# Sequence changes in a minibinder against Excisionase

The target is Excisionase, with the sequence: MPLTKLDIRPITPPANWRMDLGGKTWTITDVAKELHRKVDYVKDNVIKPNRLQLDAEHGGPVRWSKGHGSPYLIKAREMSYWIDKNWQQIQKGGWS

The starting design is a minibinder of 64 residues: SPNETASELQRRIRREAKDSNADKVWRKNKPQIKRLLRLNERRAREEEEAARSGGGAALALAAQ

This is the structural model for those sequences.
Amino acid sequence: MPLTKLDIRPITPPANWRMDLGGKTWTITDVAKELHRKVDYVKDNVIKPNRLQLDAEHGGPVRWSKGHGSPYLIKAREMSYWIDKNWQQIQKGGWS
Amino acid sequence: SPNETASELQRRIRREAKDSNADKVWRKNKPQIKRLLRLNERRAREEEEAARSGGGAALALAAQ
């Protein structure tokens, strides 16, 4: 079965992708700035619907909030790459 | 559903999360998610191994 249909592969930017972001941690606010969207939009319409791909527990760039004020902690370089690959869907809103 | 693919599960989780708490939907499905992620990781490793072995086979064919 082709793995590309599952869309759960680790997010691996090319070596030269946004090297300025290597090692940097983003919050939801940083992602919101990148997308020119409100924080709640990013959390509820970008991050949470894509947990299968994004959760750090299985190789994604987002360490999920544990609740009660715990922040989402996001690997900036990897997240920026995922945003670039999914830009049109993110801006349309809604995921099927 | 034990026959559900990862893509089908992702679509169902997205649907359910529209009508309820996304974190609760995730926790409800976490055992199935873990199973499918392990399967996906194994398939990815097998694909990587096949690509390396395919490279070796290509070298052997070129030596003919």

All structures, and the effect of each change on binding, come from computational predictions rather than measurements.

## Trial 1: L37N

L37N, in the binder's second helix, is predicted to weaken binding greatly. In the parent, meaning the best design so far, L37 rests against target I8 and H58. With asparagine the binder cannot be placed reliably, so its new contacts are unknown. A small polar amide is probably a poor substitute for leucine against this partly nonpolar surface.

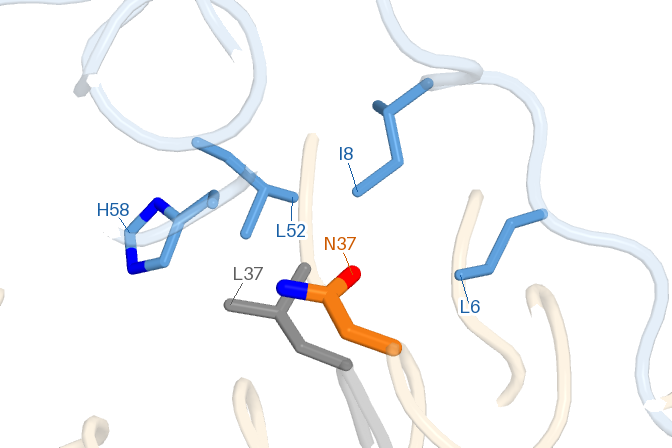
L37N is shown with target L6, I8, L52 and H58, with the old side chain in gray, the new one in orange and target residues in blue. These views use one predicted model apiece and draw its polar contacts as dashes; some don't hold up in repeat predictions, and the text doesn't count them.

## Trial 2: A44L

Computed binding goes up with A44L, further along the second helix. Alanine makes no consistent contact, whereas leucine reaches target R9, plausibly covering the hydrocarbon part of its side chain. Binder E47 also gains a salt bridge to that arginine, and these gains appear to outweigh the approach of the binder's positively charged R43. This design becomes the parent.

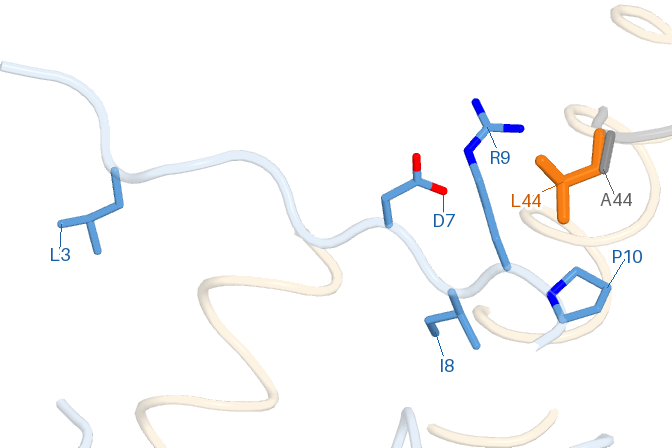
A44L is shown with target L3, D7, I8, R9 and P10.

## Trial 3: W26F

W26F, in the second helix, gives a much poorer predicted binder. The parent's tryptophan lies across target R51, L52 and H58, while the variant has no dependable binding position. Phenylalanine is also aromatic, which suggests that the size or shape of the indole ring matters here.

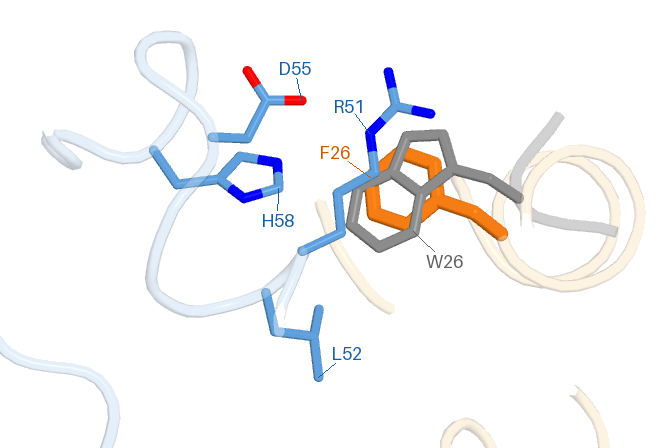
W26F appears alongside target R51, L52, D55 and H58.

## Trial 4: D23E

D23E, near the start of the second helix, leaves predicted binding about the same. Aspartate and glutamate both form a salt bridge with target R51, so the pairing seems to tolerate an extra methylene group. The parent keeps D23.

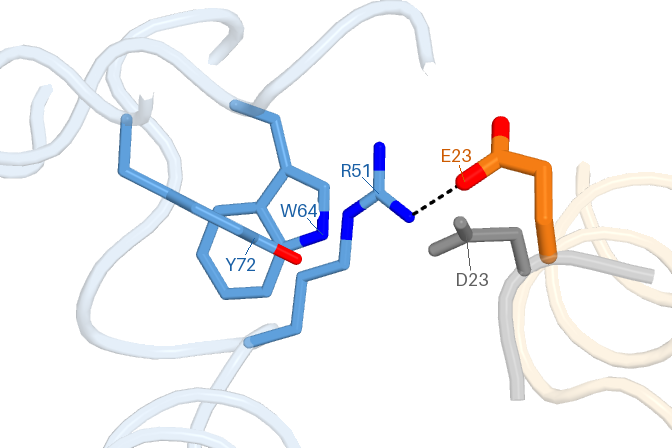
D23E is drawn with target R51, W64 and Y72.

## Trial 5: Q10D

With Q10D, in the first helix, computed binding goes down. Glutamine packs against target L52 and hydrogen bonds to target Q53. The shorter, charged aspartate keeps the packing but loses the bond, and binder R14 loses its hydrogen bond to the backbone of target S96. These missing polar contacts may account for the decline.

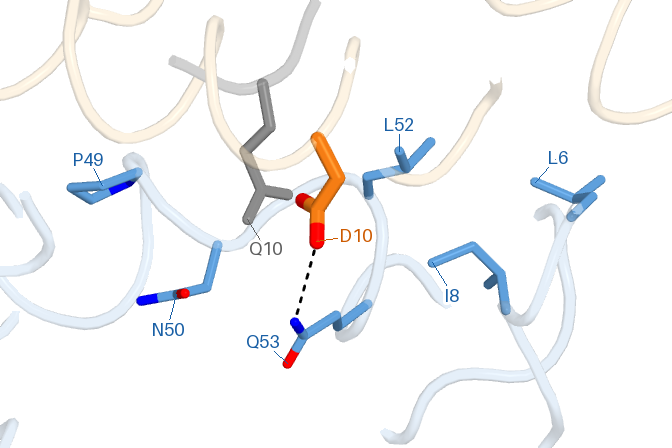
Q10D is shown with target L6, I8, P49, N50, L52 and Q53.

## Trial 6: Q10A

Q10A is predicted to weaken binding sharply. Alanine holds neither of glutamine's contacts with target L52 and Q53, presumably because a methyl group is too short and cannot hydrogen bond. New packing elsewhere, of binder A6 on target I8 and binder I33 on target L52, does not compensate.

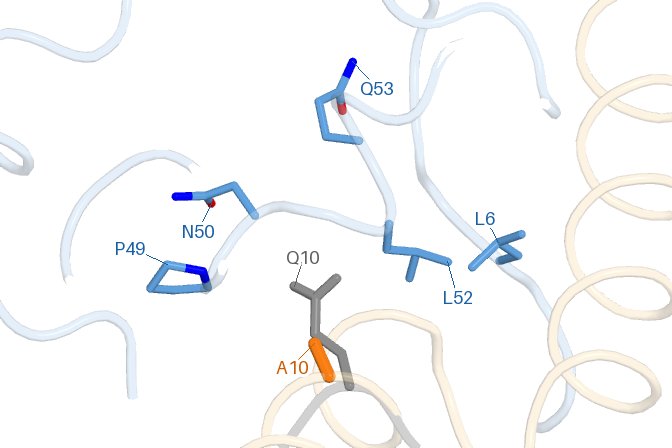
Q10A appears with target L6, P49, N50, L52 and Q53.

## Trial 7: W26Y and N40D

Together, W26Y and N40D in the second helix make a far poorer predicted binder. Tyrosine keeps tryptophan's contacts with target R51, L52 and H58 and adds a hydrogen bond to the histidine. Binder position 40 trades its hydrogen bond to the backbone of target I8 for packing on target L6 and a salt bridge with target R9.

The binder also moves. It picks up other contacts, including a hydrogen bond from its S7 to target D7, but its Q10 no longer bonds to target Q53, nor its R14 to the backbone of target P49 and S96. The lost bonds may be worth more than the new ones, although neither change can be blamed individually.

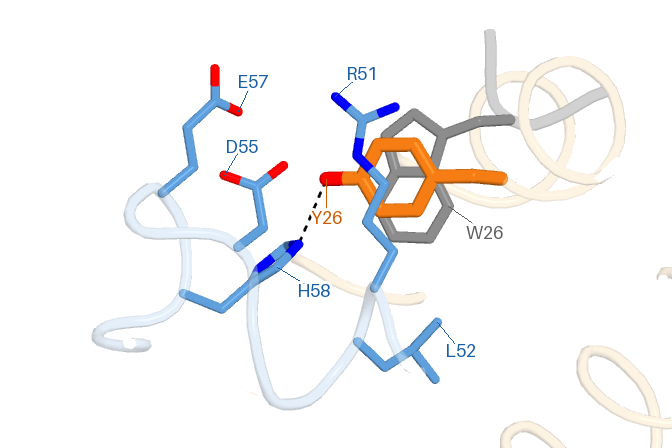
W26Y is drawn with target R51, L52, D55, E57 and H58.

## Trial 8: N21F and A22S

Computed binding falls steeply when N21F, in the loop between the helices, is combined with A22S at the start of the second helix. In the parent, N21 has no stable contact and A22 sits against target K48. The variant cannot be positioned with confidence, so contacts do not explain the result or show which change is responsible.

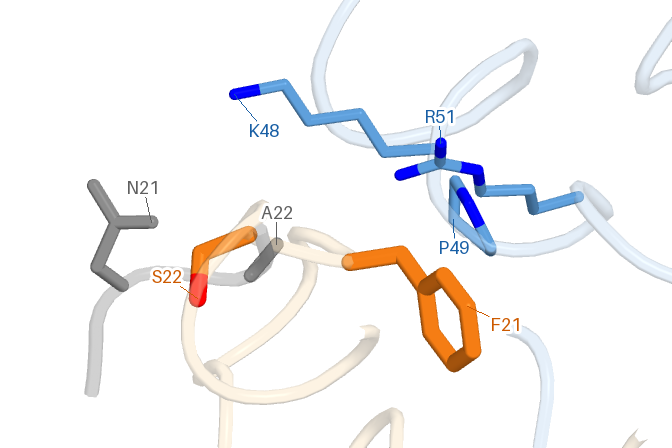
N21F and A22S are laid onto the parent's pose, beside target K48, P49 and R51.

## Trial 9: Q10A and R11E

Pairing Q10A with R11E in the first helix is predicted to weaken binding greatly. Binder A10 only grazes target L52 and cannot replace the bond to Q53, while binder E11 loses arginine's packing on target S96. The binder shifts, breaking the bonds from its R14 to the backbone of target P49 and S96, and the salt bridge from its K30 to target E57. Since Q10A alone is already very costly, the effect of R11E is unclear.

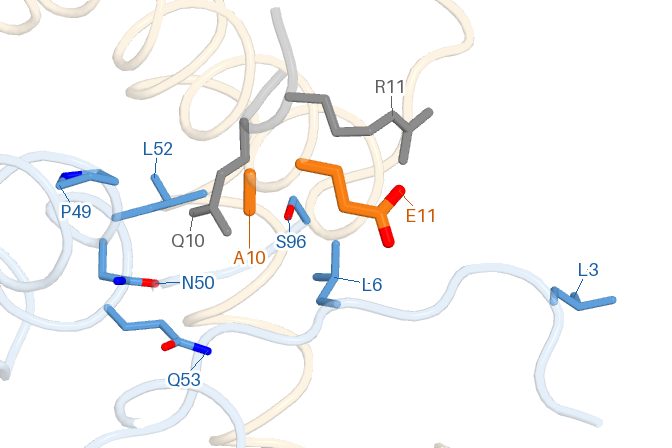
Q10A and R11E are shown with target L3, L6, P49, N50, L52, Q53 and S96.

## Trial 10: Q10G

The Q10G variant is a much poorer predicted binder. Without a side chain, this position hardly reaches target L52 and loses the bond to target Q53. Binder I33 gains packing on target L52, apparently too little to help. Glycine may also make the helix less stable.

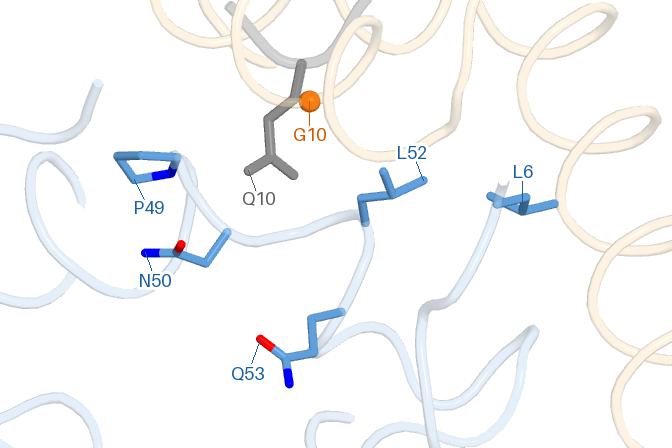
Q10G is drawn beside target L6, P49, N50, L52 and Q53.

## Trial 11: L37K

L37K sends computed binding far down. Leucine lies against target H58 in the current parent, and no reliable arrangement of the complex emerges with lysine. Together with L37N, this suggests that the site needs a nonpolar side chain and accepts neither an amide nor a positive charge.

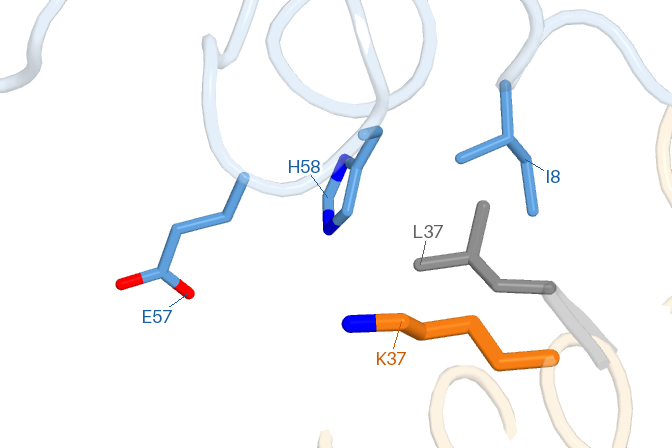
L37K appears with target I8, E57 and H58.

## Trial 12: Q10S

Q10S is predicted to weaken binding by a wide margin. Serine only brushes target L52 and does not reproduce glutamine's hydrogen bond to target Q53. Reach seems to matter more than polarity alone: aspartate, which still packs on that leucine, costs less than alanine, glycine or serine.

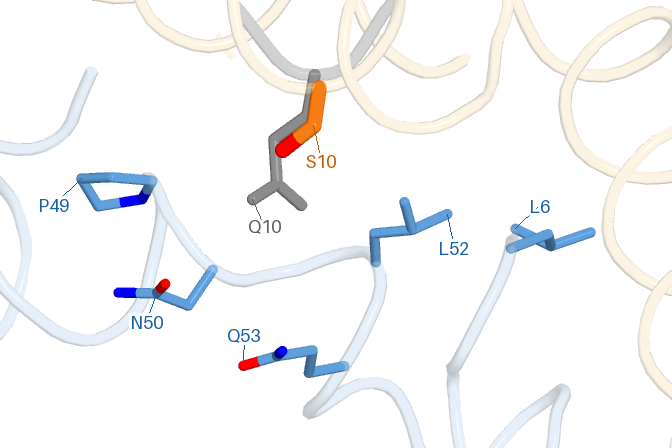
Q10S is shown among target L6, P49, N50, L52 and Q53.

## Trial 13: S7A and A22F

S7A in the first helix and A22F in the second together yield a better predicted binder. Binder position 7 goes from glancing contact with target T4 and K5 to equally light contact with target T4 and L6. Phenylalanine keeps alanine's contact with target K48 and extends to P49, while binder K30 loses its salt bridge to target E57.

An aromatic ring suits the nonpolar surfaces of proline and the lysine stem, and alanine generally stabilizes helices, so either change could contribute. Both are carried into the new parent.

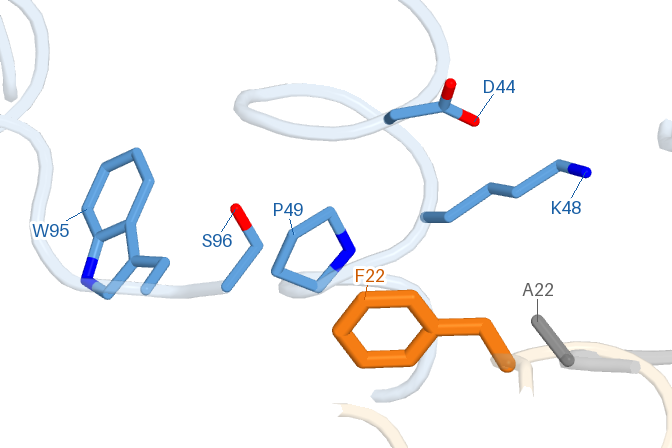
A22F is drawn with target D44, K48, P49, W95 and S96.

## Trial 14: A6L

A6L, in the first helix, is predicted to strengthen binding. Both the old and new side chains pack against the target's own L6, but leucine probably buries more nonpolar surface. Elsewhere, binder K30 regains its salt bridge with target E57 and binder L37 gains contact with target L52, while binder N40 stops packing on target I8. The parent now includes A6L.

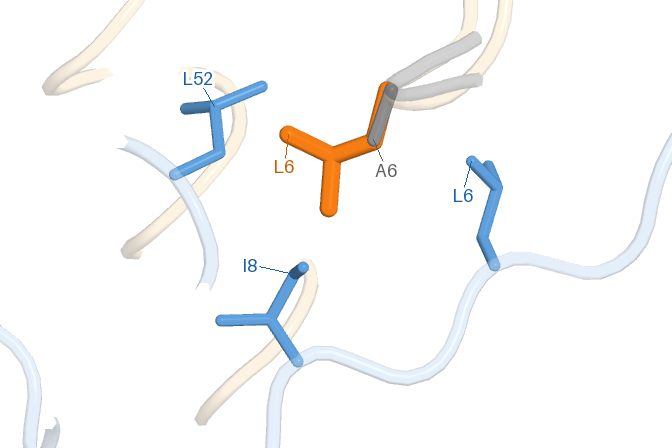
The binder's A6L is shown with target L6, I8 and L52.

## Trial 15: E8W and N40W

Computed binding drops sharply with E8W in the first helix and N40W in the second. Binder position 8 only skims target L3 with either side chain. Binder W40 packs against target I8 and R9 but gives up asparagine's hydrogen bond to the I8 backbone.

The binder shifts, moving its L6 from target L6 to target I8. Its R43 no longer lies close to target R9, and its E47 loses the salt bridge to that arginine. Bulk at position 40 could cause this displacement, but the trial does not separate the two changes.

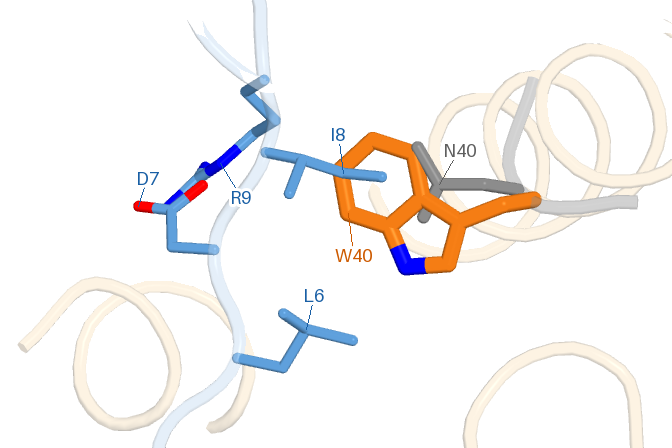
N40W appears beside target L6, D7, I8 and R9.

## Trial 16: D23E

Repeated on the current parent, D23E leaves computed binding essentially unchanged. Aspartate now forms its salt bridge with target K48, and glutamate pairs with target R51 instead. Exchanging one positive partner for another appears to be an even trade, and the change is not kept.

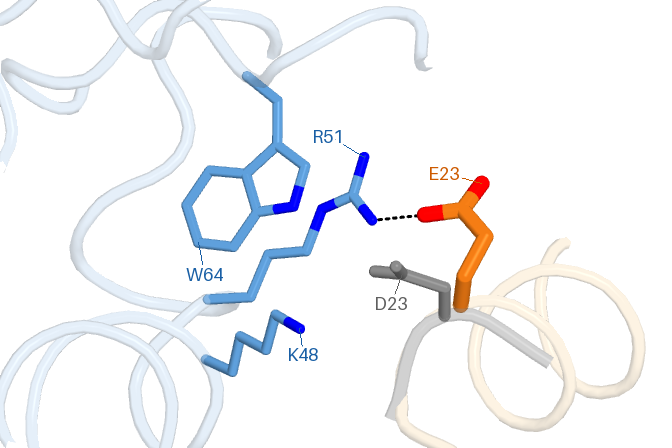
D23E is shown with target K48, R51 and W64.

## The design with A6L, S7A, A22F and A44L

The best design overall comes from trial 14 and is a far better predicted binder than the starting design, with a confidently modelled interface.

Its sequence is: SPNETLAELQRRIRREAKDSNFDKVWRKNKPQIKRLLRLNERRLREEEEAARSGGGAALALAAQ

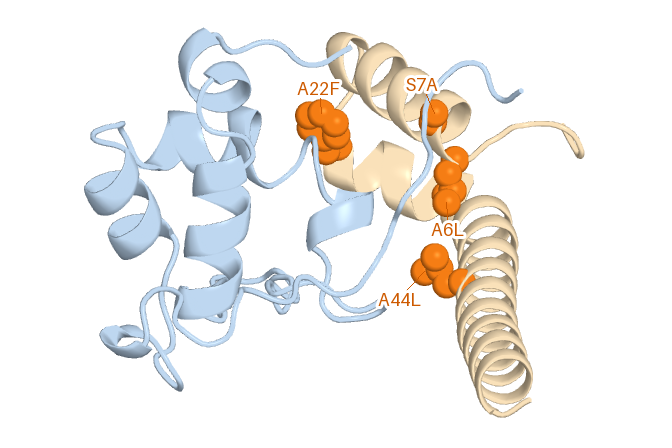
The whole final complex shows the target in pale blue and the binder in pale orange, with side chains that differ from the start as orange spheres.

## What the predictions favor

The predictions favor a binder that surrounds target L52 with Q10, W26 and L37. Position 10 does best with glutamine, which also hydrogen bonds to target Q53, position 26 with tryptophan's broad ring, and position 37 with nonpolar leucine facing target I8 and H58. Around this core, more nonpolar packing is favored, with leucine at binder position 6 against target L6 and at position 44 against target R9. Binder F22, against target K48 and P49, is favored in combination with binder A7.

Polar contacts complete the modelled interface. Binder R14 hydrogen bonds to target N50 and the backbone of P49 and S96, and binder N40 to the backbone of target I8, although neither is changed in isolation. Binder K30 and E47 pair with target E57 and R9, respectively, and either acidic residue serves at binder position 23.

The predictions argue against shorter side chains at binder position 10, phenylalanine at 26, and polar or charged residues at 37. They also disfavor the combination of N21F and A22S, and paired changes that shift the binder at the expense of its existing hydrogen bonds and salt bridges.